# Fitting a nanobody to an aromatic patch among acidic residues

This site on an addiction module antidote protein from Alteromonadales posed a problem of mixed chemistry. Phenylalanines offered nonpolar surface to bury, but they shared the site with glutamates and aspartates, which are costly to take out of water unless they find polar partners.

Target sequence (possibly one domain of the protein): MTEQLTEFNPFEFMETQDEINAFLLECYQDEDPNTFVTALGQLVKLHGVSSVAEQAGLNRESMYKTFNGKTQPKWDTIVRVMKTLHVNMSFA

Starting nanobody (VHH): QLQLVESGGGLVQAGGSLRLSCTASGSSDIMGWFRQGPGKEREFVAYISIKSGSTYYADSVKGRFTISRDNAKNTLYLQMNSLKSEDTAVYYCAAGKLSSTRFLVWGKGTRVTVSS

Computed backbone of the complex, before any changes:
Amino acid sequence: MTEQLTEFNPFEFMETQDEINAFLLECYQDEDPNTFVTALGQLVKLHGVSSVAEQAGLNRESMYKTFNGKTQPKWDTIVRVMKTLHVNMSFA
Amino acid sequence: QLQLVESGGGLVQAGGSLRLSCTASGSSDIMGWFRQGPGKEREFVAYISIKSGSTYYADSVKGRFTISRDNAKNTLYLQMNSLKSEDTAVYYCAAGKLSSTRFLVWGKGTRVTVSS
């Protein structure tokens, strides 16, 4: 029998904002620009989509569209979400 | 297709050490170790990013376990020191891609038994 795959959110085992920021930076540097969007979406899911939308000044429809993995979201939307989640990336 | 094969499990006395290996047949961006103890759910043990080398550990194993990788052999290791009875479990190697930000492939596991 094939072993059943279990998906789990990598941010669940990160204990500090520095760890979260470093992982997001790694995703940002990936050759596929959607990698960062997908990773940020996983962090949003951990904090609660509705709560993050409210704090970012975005409606739920916009959040869903942003993180469905099939669109290129507006940078303004991404920045608002990053500020809400205290994401800071240091580029060397 | 990516396949993962764990080895190195066995019986060891409490306070002892054991090194697990996981050989991958393809490429991945992230790898990790999970374990499932008797009557417990599968839990996270350790993580490494293949690209950056960044590592993370569960609180229960910090300071005792070390995850590492041999790039030439495409092999992931888990060095387990100061073993305790609660470390008894089947240990699973896992791999995934950064683009999915998830672990998608699992090995069959290797059994570790820590006797008192």
């Amino acid at each position: 029998m094939t072993e059943q795959l279990t998906e789990f959110n990598p941010f669940e085992f990160m204990e500090t904002q520095d760890e979260i920021n470093a992982f997001l930076l790694e995703c940002y540097q990936d050759e596929d620009p959607n990698t960062f969007v997908t990773a940020l979406g996983q962090l949003v899911k951990l904090h609660g989509v509705s709560s993050v939308a409210e704090q970012a000044g975005l409606n739920r429809e916009s959040m869903y569209k942003t993180f469905n993995g099939k669109t290129q979201p507006k940078w303004d939307t991404i920045v608002r979400v990053m500020k809400t989640l205290h994401v800071n990336m240091s580029f060397a | 297709q990516l396949q993962l094969v764990e080895s190195g499990g066995g019986l060891v006395q409490a306070g002892g050490s054991l090194r697990l290996s996981c050989t991958a047949s393809g490429s991945s961006d992230i790898m990790g170790w999970f374990r499932q103890g008797p009557g417990k759910e599968r839990e996270f043990v350790a993580y490494i990013s293949i690209k950056s080398g960044s590592t993370y550990y569960a609180d229960s194993v910090k300071g005792r376990f070390t995850i590492s990788r041999d790039n030439a052999k495409n092999t992931l290791y888990l060095q387990m020191n100061s073993l305790k009875s609660e470390d008894t479990a089947v240990y699973y190697c896992a791999a995934g891609k950064l683009s999915s930000t998830r672990f998608l492939v699992w090995g069959k596991g290797t059994r570790v038994t820590v006797s008192s």

Numbering is sequential along each chain and follows no antibody scheme. All structures and outcomes here came from computation, and none was measured in an assay.

At the start, binder F34, F44, Y47, Y56 and F103 gathered around target F8 and F13. Binder L98 lay against target F23 and E26, while binder S49 and S52 hydrogen-bonded to that glutamate. Each mutant was made from, and compared with, the best design so far, called the reference.

## G96M

G96M, at the base of the binder's CDR3 loop, was predicted to bind far more tightly and became the reference. Glycine had made no steady contact, whereas methionine reached target F8. The pose shifted too, bringing binder I30 against target F8, P10 and F23. The gain probably reflected this broader nonpolar burial as well as the methionine itself.

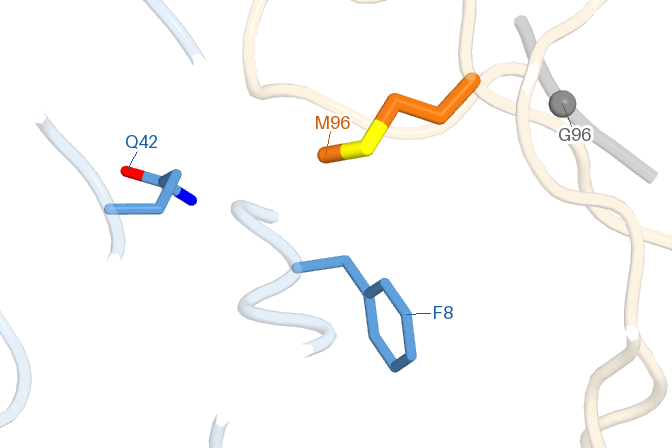
G96M near target F8 and Q42, with the old side chain in gray, the new one in orange and target residues in blue. Each close-up shows one of several predicted models, with close polar atoms joined by dashes; some don't hold up in repeat predictions, and the text doesn't count them.

## S49T

Predicted binding tightened with S49T, at the start of CDR2, and the edit joined G96M in the reference. Threonine kept serine's contact with target F23 but gave up its hydrogen bond to target E26, which now bonded to the backbone of binder K51. Binder L104 also met target T6. The extra methyl may have suited the neighboring aromatic ring.

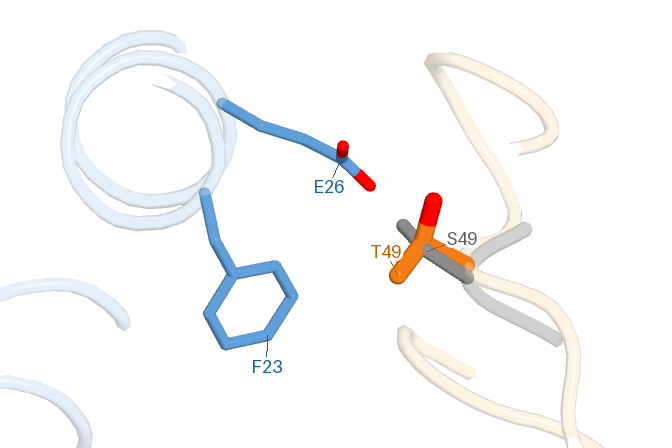
S49T beside target F23 and E26.

## R102L

R102L, in CDR3, left predicted binding about the same and was not kept. Arginine had formed a salt bridge with target E7 while sitting near the like charge of target K45. Leucine removed both, touched target T38 and Q42, and preserved the backbone bond to target F8. The lost attraction and relieved repulsion may have cancelled.

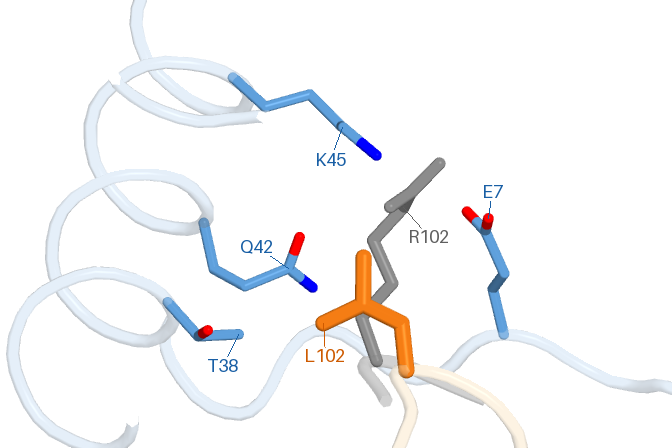
R102L among target E7, T38, Q42 and K45.

## Y47F+S99R+F103L

This mutant was predicted to bind more weakly. Binder F47 retained tyrosine's ring contacts but lacked its hydrogen bond to the backbone of target P10. In CDR3, R99 gained a salt bridge to target D32 and switched its backbone bond from target N34 to T38, while binder L98 lost hold of T38. Binder L103 touched only target L5, dropping T6 and E7. No single edit could be blamed.

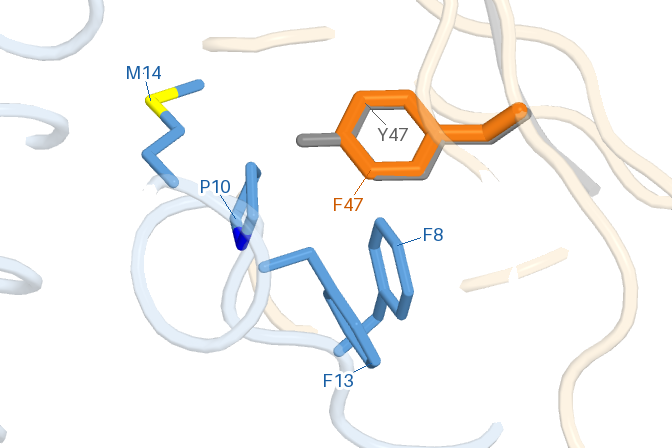
Y47F with target F8, P10, F13 and M14.

## Y56S

Far weaker binding was predicted for Y56S, at the end of CDR2. Tyrosine had spread across target F13, M14 and E19, whereas serine made just a hydrogen bond to the F13 backbone. That polar link was apparently a poor substitute for a broad ring covering largely nonpolar surface.

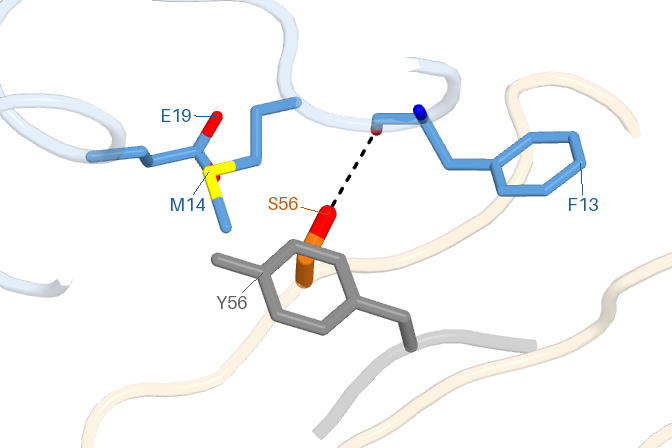
Y56S beside target F13, M14 and E19.

## Y47M+K51N+Y56N

Together, these edits were predicted to weaken binding greatly. Binder M47 lost tyrosine's contact with target F13 and its hydrogen bond to target P10, and binder N51 lost the backbone bond to target E26. Binder N56 held target F13 but no longer reached M14 or E19. This resembled Y56S, although the other edits could have contributed.

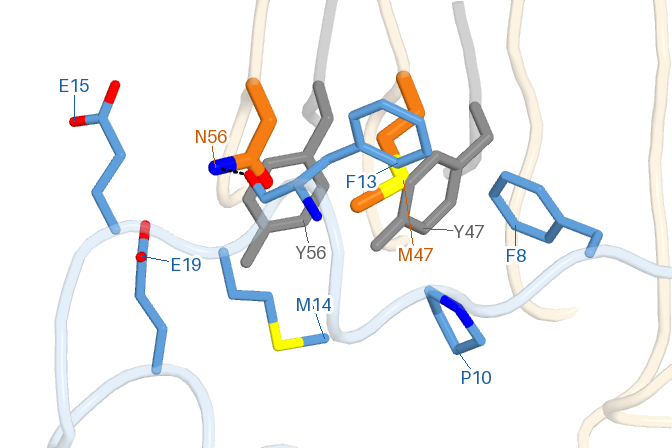
Y47M and Y56N with target F8, P10, F13, M14 and E19.

## I50L+S52K+R102N

The prediction for I50L+S52K+R102N was essentially unchanged binding, so the reference stood. Binder position 50 only grazed target E26 with either side chain. Binder K52 replaced serine's side-chain hydrogen bond to E26 with packing, and binder T49 picked up a bond to that glutamate, perhaps compensating. Binder N102 traded arginine's charge interactions for a hydrogen bond to target Q42.

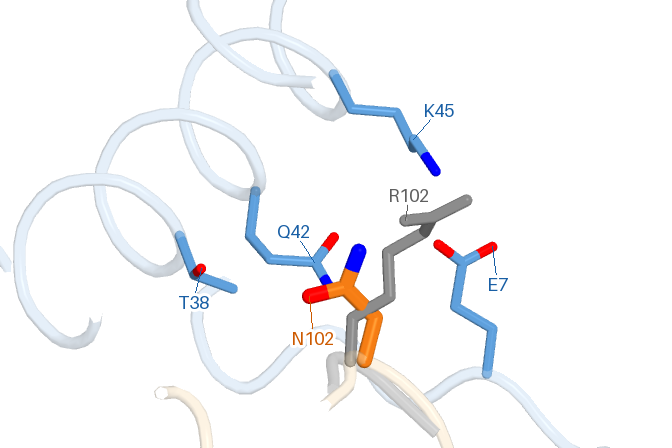
R102N among target E7, T38, Q42 and K45.

## Y47G+S52H+Y56F

Y47G+S52H+Y56F was expected to bind more weakly. Glycine surrendered the binder tyrosine's contacts with target F8, P10 and F13. In a shifted pose, binder F56 covered those residues along with target M14 and F23, while binder H52 hydrogen-bonded to target Q29 instead of E26. One ring seemed unable to replace two, though the edits were not separated.

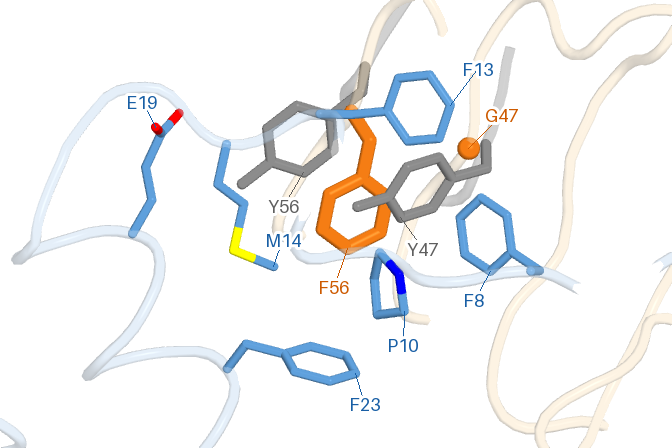
Y56F and Y47G with target F8, P10, F13, M14 and F23.

## K51G+L98N+R102Y

Modelled binding was far weaker for this combination. Binder L98 had nestled against target F23, T35 and T38, but asparagine found no steady contact. Binder G51 scarcely reached target E26, and binder Y102 lay across target P10, T38, A39 and Q42 as the pose moved. Either CDR3 edit could plausibly have disturbed the loop's seating.

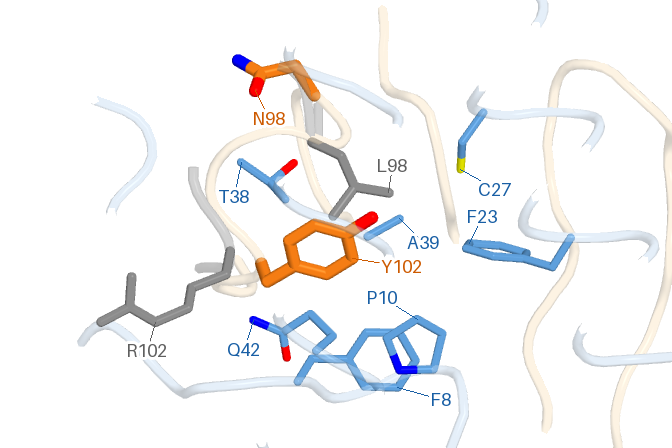
R102Y and L98N near target F8, P10, F23, T38, A39 and Q42.

## R102E

Despite reversing a charge, R102E was predicted to bind about as tightly as the reference, which stayed in place. Glutamate formed a salt bridge with target K45 and sat near the like charge of target E7, mirroring arginine. The backbone bond to target F8 survived. With opposite charges flanking it, this position appeared to favor neither sign.

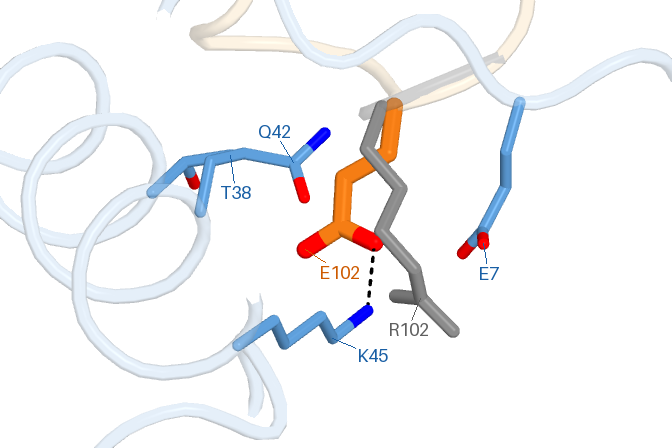
R102E with target E7, T38, Q42 and K45.

## T49H+S99N+R102G

A large drop in predicted binding followed T49H+S99N+R102G. Binder H49 pressed against target E26 as well as F23, and binder K51 and S52 lost hydrogen bonds to E26, suggesting crowding. Binder N99 kept the backbone bond to target N34 and added a hydrogen bond to target D32. Binder G102 retained only its backbone bond to target F8 and may also have loosened CDR3.

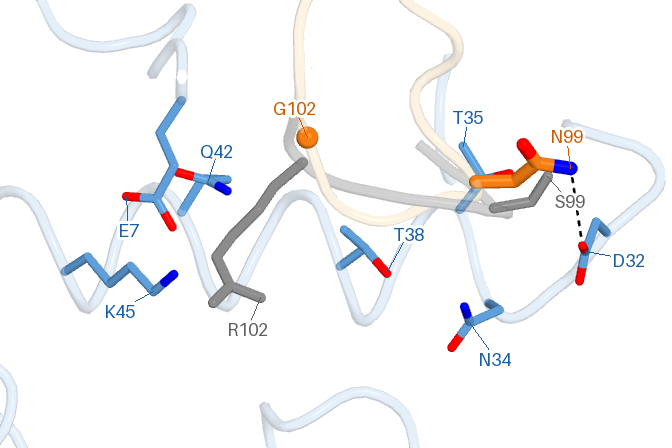
R102G and S99N near target E7, D32, N34, T35 and Q42.

## K97L+L98H+L104S

This CDR3 mutant was predicted to bind far more weakly, and it could not be placed reliably on the target. In the reference, binder K97 paired with target D30, binder L98 contacted target F23, T35 and T38, and binder L104 lay against target T6 and F8. Removing a salt bridge and two nonpolar side chains was plausibly too much, but no new contacts could be read.

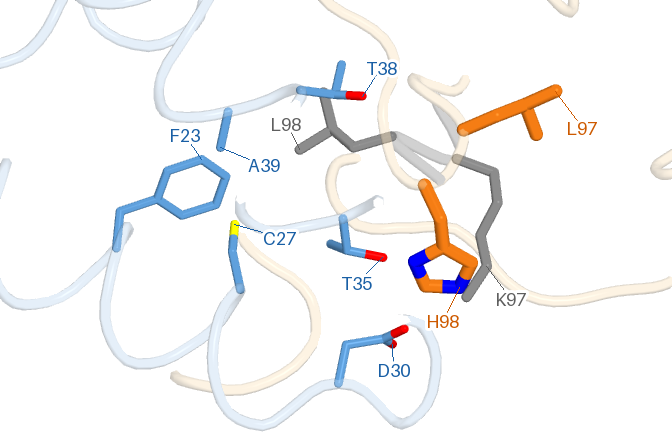
L98H and K97L laid onto the reference pose, near target F23, D30, T35 and T38.

## S99Y

With S99Y, the nanobody was predicted to bind more weakly. Serine had fitted against target D32 and T35, its backbone bonded to target N34. Tyrosine merely brushed target T35 and T38, and the shifted pose cost binder I30 and Y47 some nonpolar contacts. The ring was probably too bulky for serine's place.

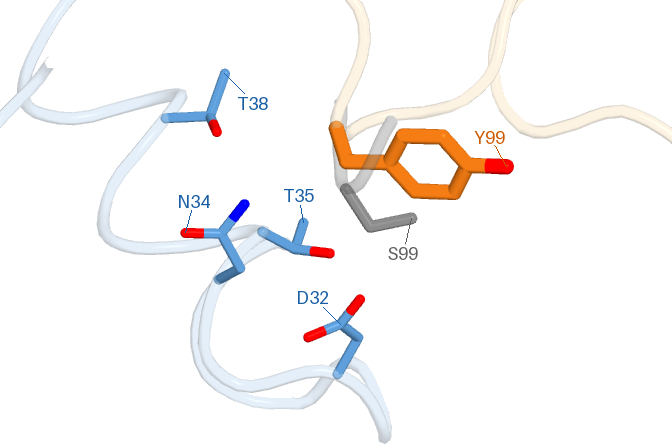
S99Y beside target D32, N34, T35 and T38.

## L98T

L98T alone made predicted binding far weaker. Threonine touched target T38 and A39 but lost leucine's contacts with target F23 and T35, along with the backbone bond to T38. A shorter, more polar side chain apparently could not span this gap, consistent with the mutants carrying asparagine or histidine here.

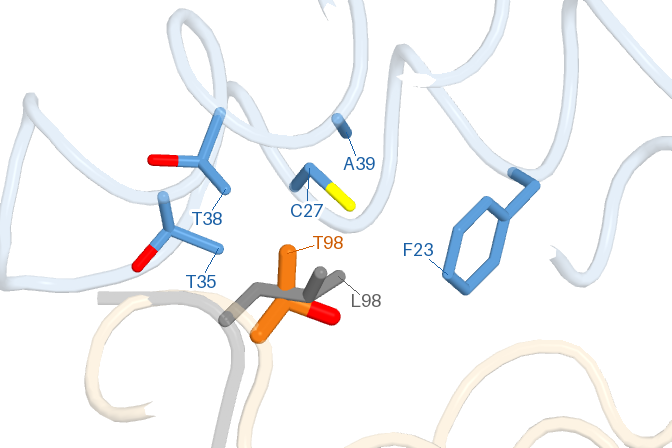
L98T among target F23, C27, T35, T38 and A39.

## D29N+R102E+F103L

No appreciable change in binding was predicted for these edits, and none was kept. In CDR1, N29 removed a like charge near target D30 and only skimmed the surface. Binder E102 again paired with target K45, and binder L103 kept target L5 and E7 while losing T6. The ring at binder position 103 thus seemed dispensable in this combination.

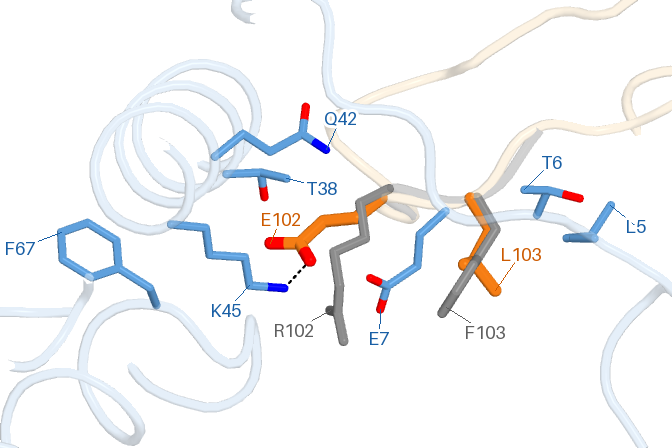
R102E and F103L with target L5, T6, E7, Q42 and K45.

## R102F

R102F was predicted to bind far more weakly. Phenylalanine lost the salt bridge to target E7 and settled on target P10, T38, A39 and Q42, as tyrosine had. Meanwhile, binder L98 lost its packing against target T38, and binder I30 left target F8. Since leucine and glutamate were tolerated here, disruption by the ring was a likelier cause than the missing positive charge.

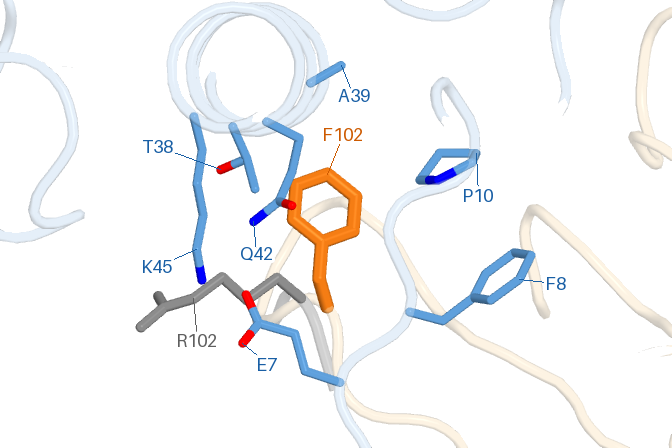
R102F near target E7, P10, T38, A39 and Q42.

## K51A

Trimming CDR2 with K51A made little difference to predicted binding, and the reference kept its lysine. Alanine lost the backbone bond to target E26 but still touched that residue, as binder S52 now also did. The long, charged side chain appeared to contribute little despite its acidic surroundings.

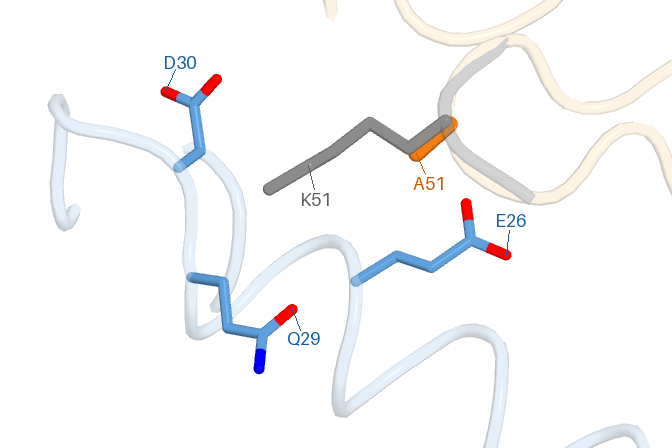
K51A beside target E26, Q29 and D30.

## S99P

Computed binding weakened sharply with S99P. Proline kept contact with target T35 but lost target D32 and the backbone bond to target N34. Neighboring binder L98 also lost target F23 and its backbone bond to target T38. Proline restricts the backbone and has no amide hydrogen, so it probably distorted this stretch of CDR3.

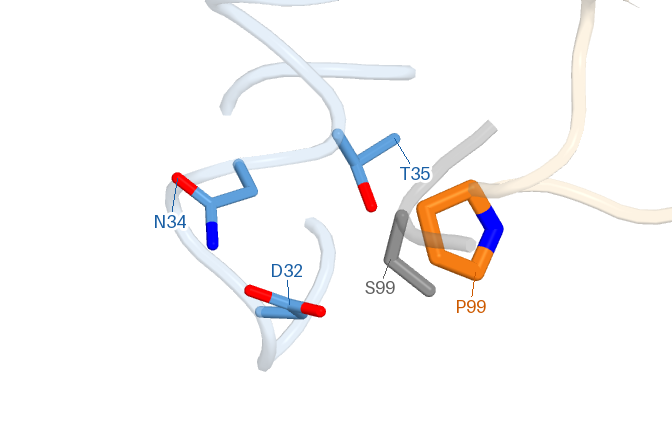
S99P beside target D32, N34 and T35.

## D29N+R102N+F103A

D29N+R102N+F103A was predicted to bind more tightly and became the reference. Binder N29 shed the like charge near target D30. Binder N102 escaped the one near target K45 but retained only a contact with target Q42, and binder A103 had no steady partner. Binder L104 and W106 also let go of target T6.

These contacts did not explain the gain well. Reduced repulsion may have helped, but D29N and R102N had each appeared in neutral mutants, and F103A was never tried alone. The credit therefore belonged to the combination.

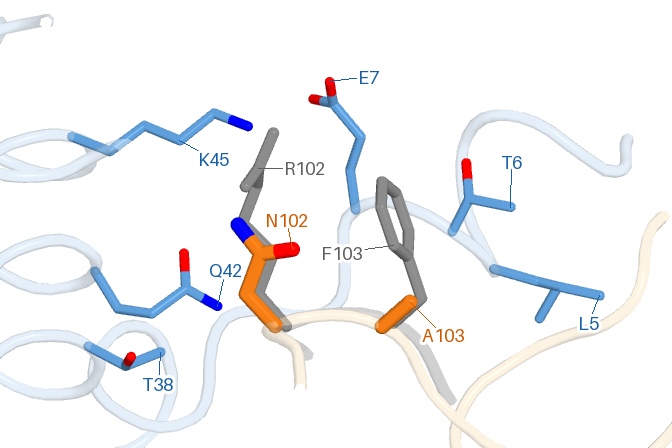
R102N and F103A with target L5, T6, E7, Q42 and K45.

## The resulting design

The best design overall carried D29N+S49T+G96M+R102N+F103A. It was predicted to bind far more tightly than the start, with moderate confidence in the modelled interface.

Final sequence: QLQLVESGGGLVQAGGSLRLSCTASGSSNIMGWFRQGPGKEREFVAYITIKSGSTYYADSVKGRFTISRDNAKNTLYLQMNSLKSEDTAVYYCAAMKLSSTNALVWGKGTRVTVSS

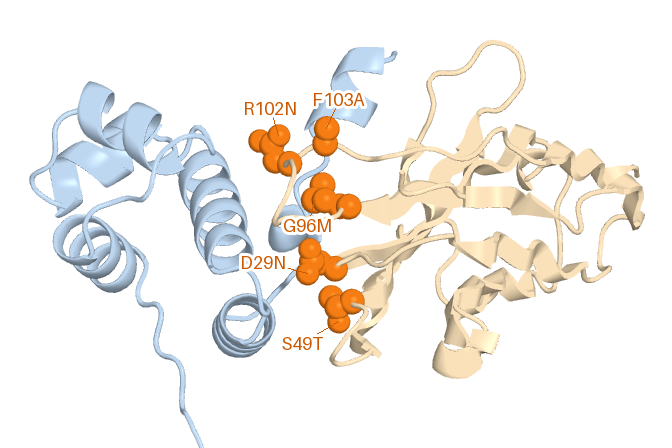
The whole final complex, with the target in pale blue, the binder in pale orange and side chains that differ from the start as orange spheres.

## What this target wants from a binder

The predictions favored broad nonpolar coverage of target F8, P10, F13, M14 and F23. On the binder, that meant aromatic rings at 34, 44, 47 and 56, supported by aliphatic side chains at 30, 98 and 104. Single edits made the clearest case for Y56 and L98. Methionine was strongly preferred to glycine at 96, although its contact with target F8 was not evident in the final complex.

Around that core, they favored small polar binder residues: threonine at 49 against target F23, and serine at 99 beside target D32. Hydrogen bonds ran from the binder backbone at 51 and 52 to target E26, at 98 to target T38, and at 99 to target N34. The binder did not appear to need positive charge at 51 or 102, or a large side chain at 103.

The binder edits to avoid, by these predictions, were small or polar replacements at 56 and 98, bulk or proline at 99, and an aromatic ring at 102.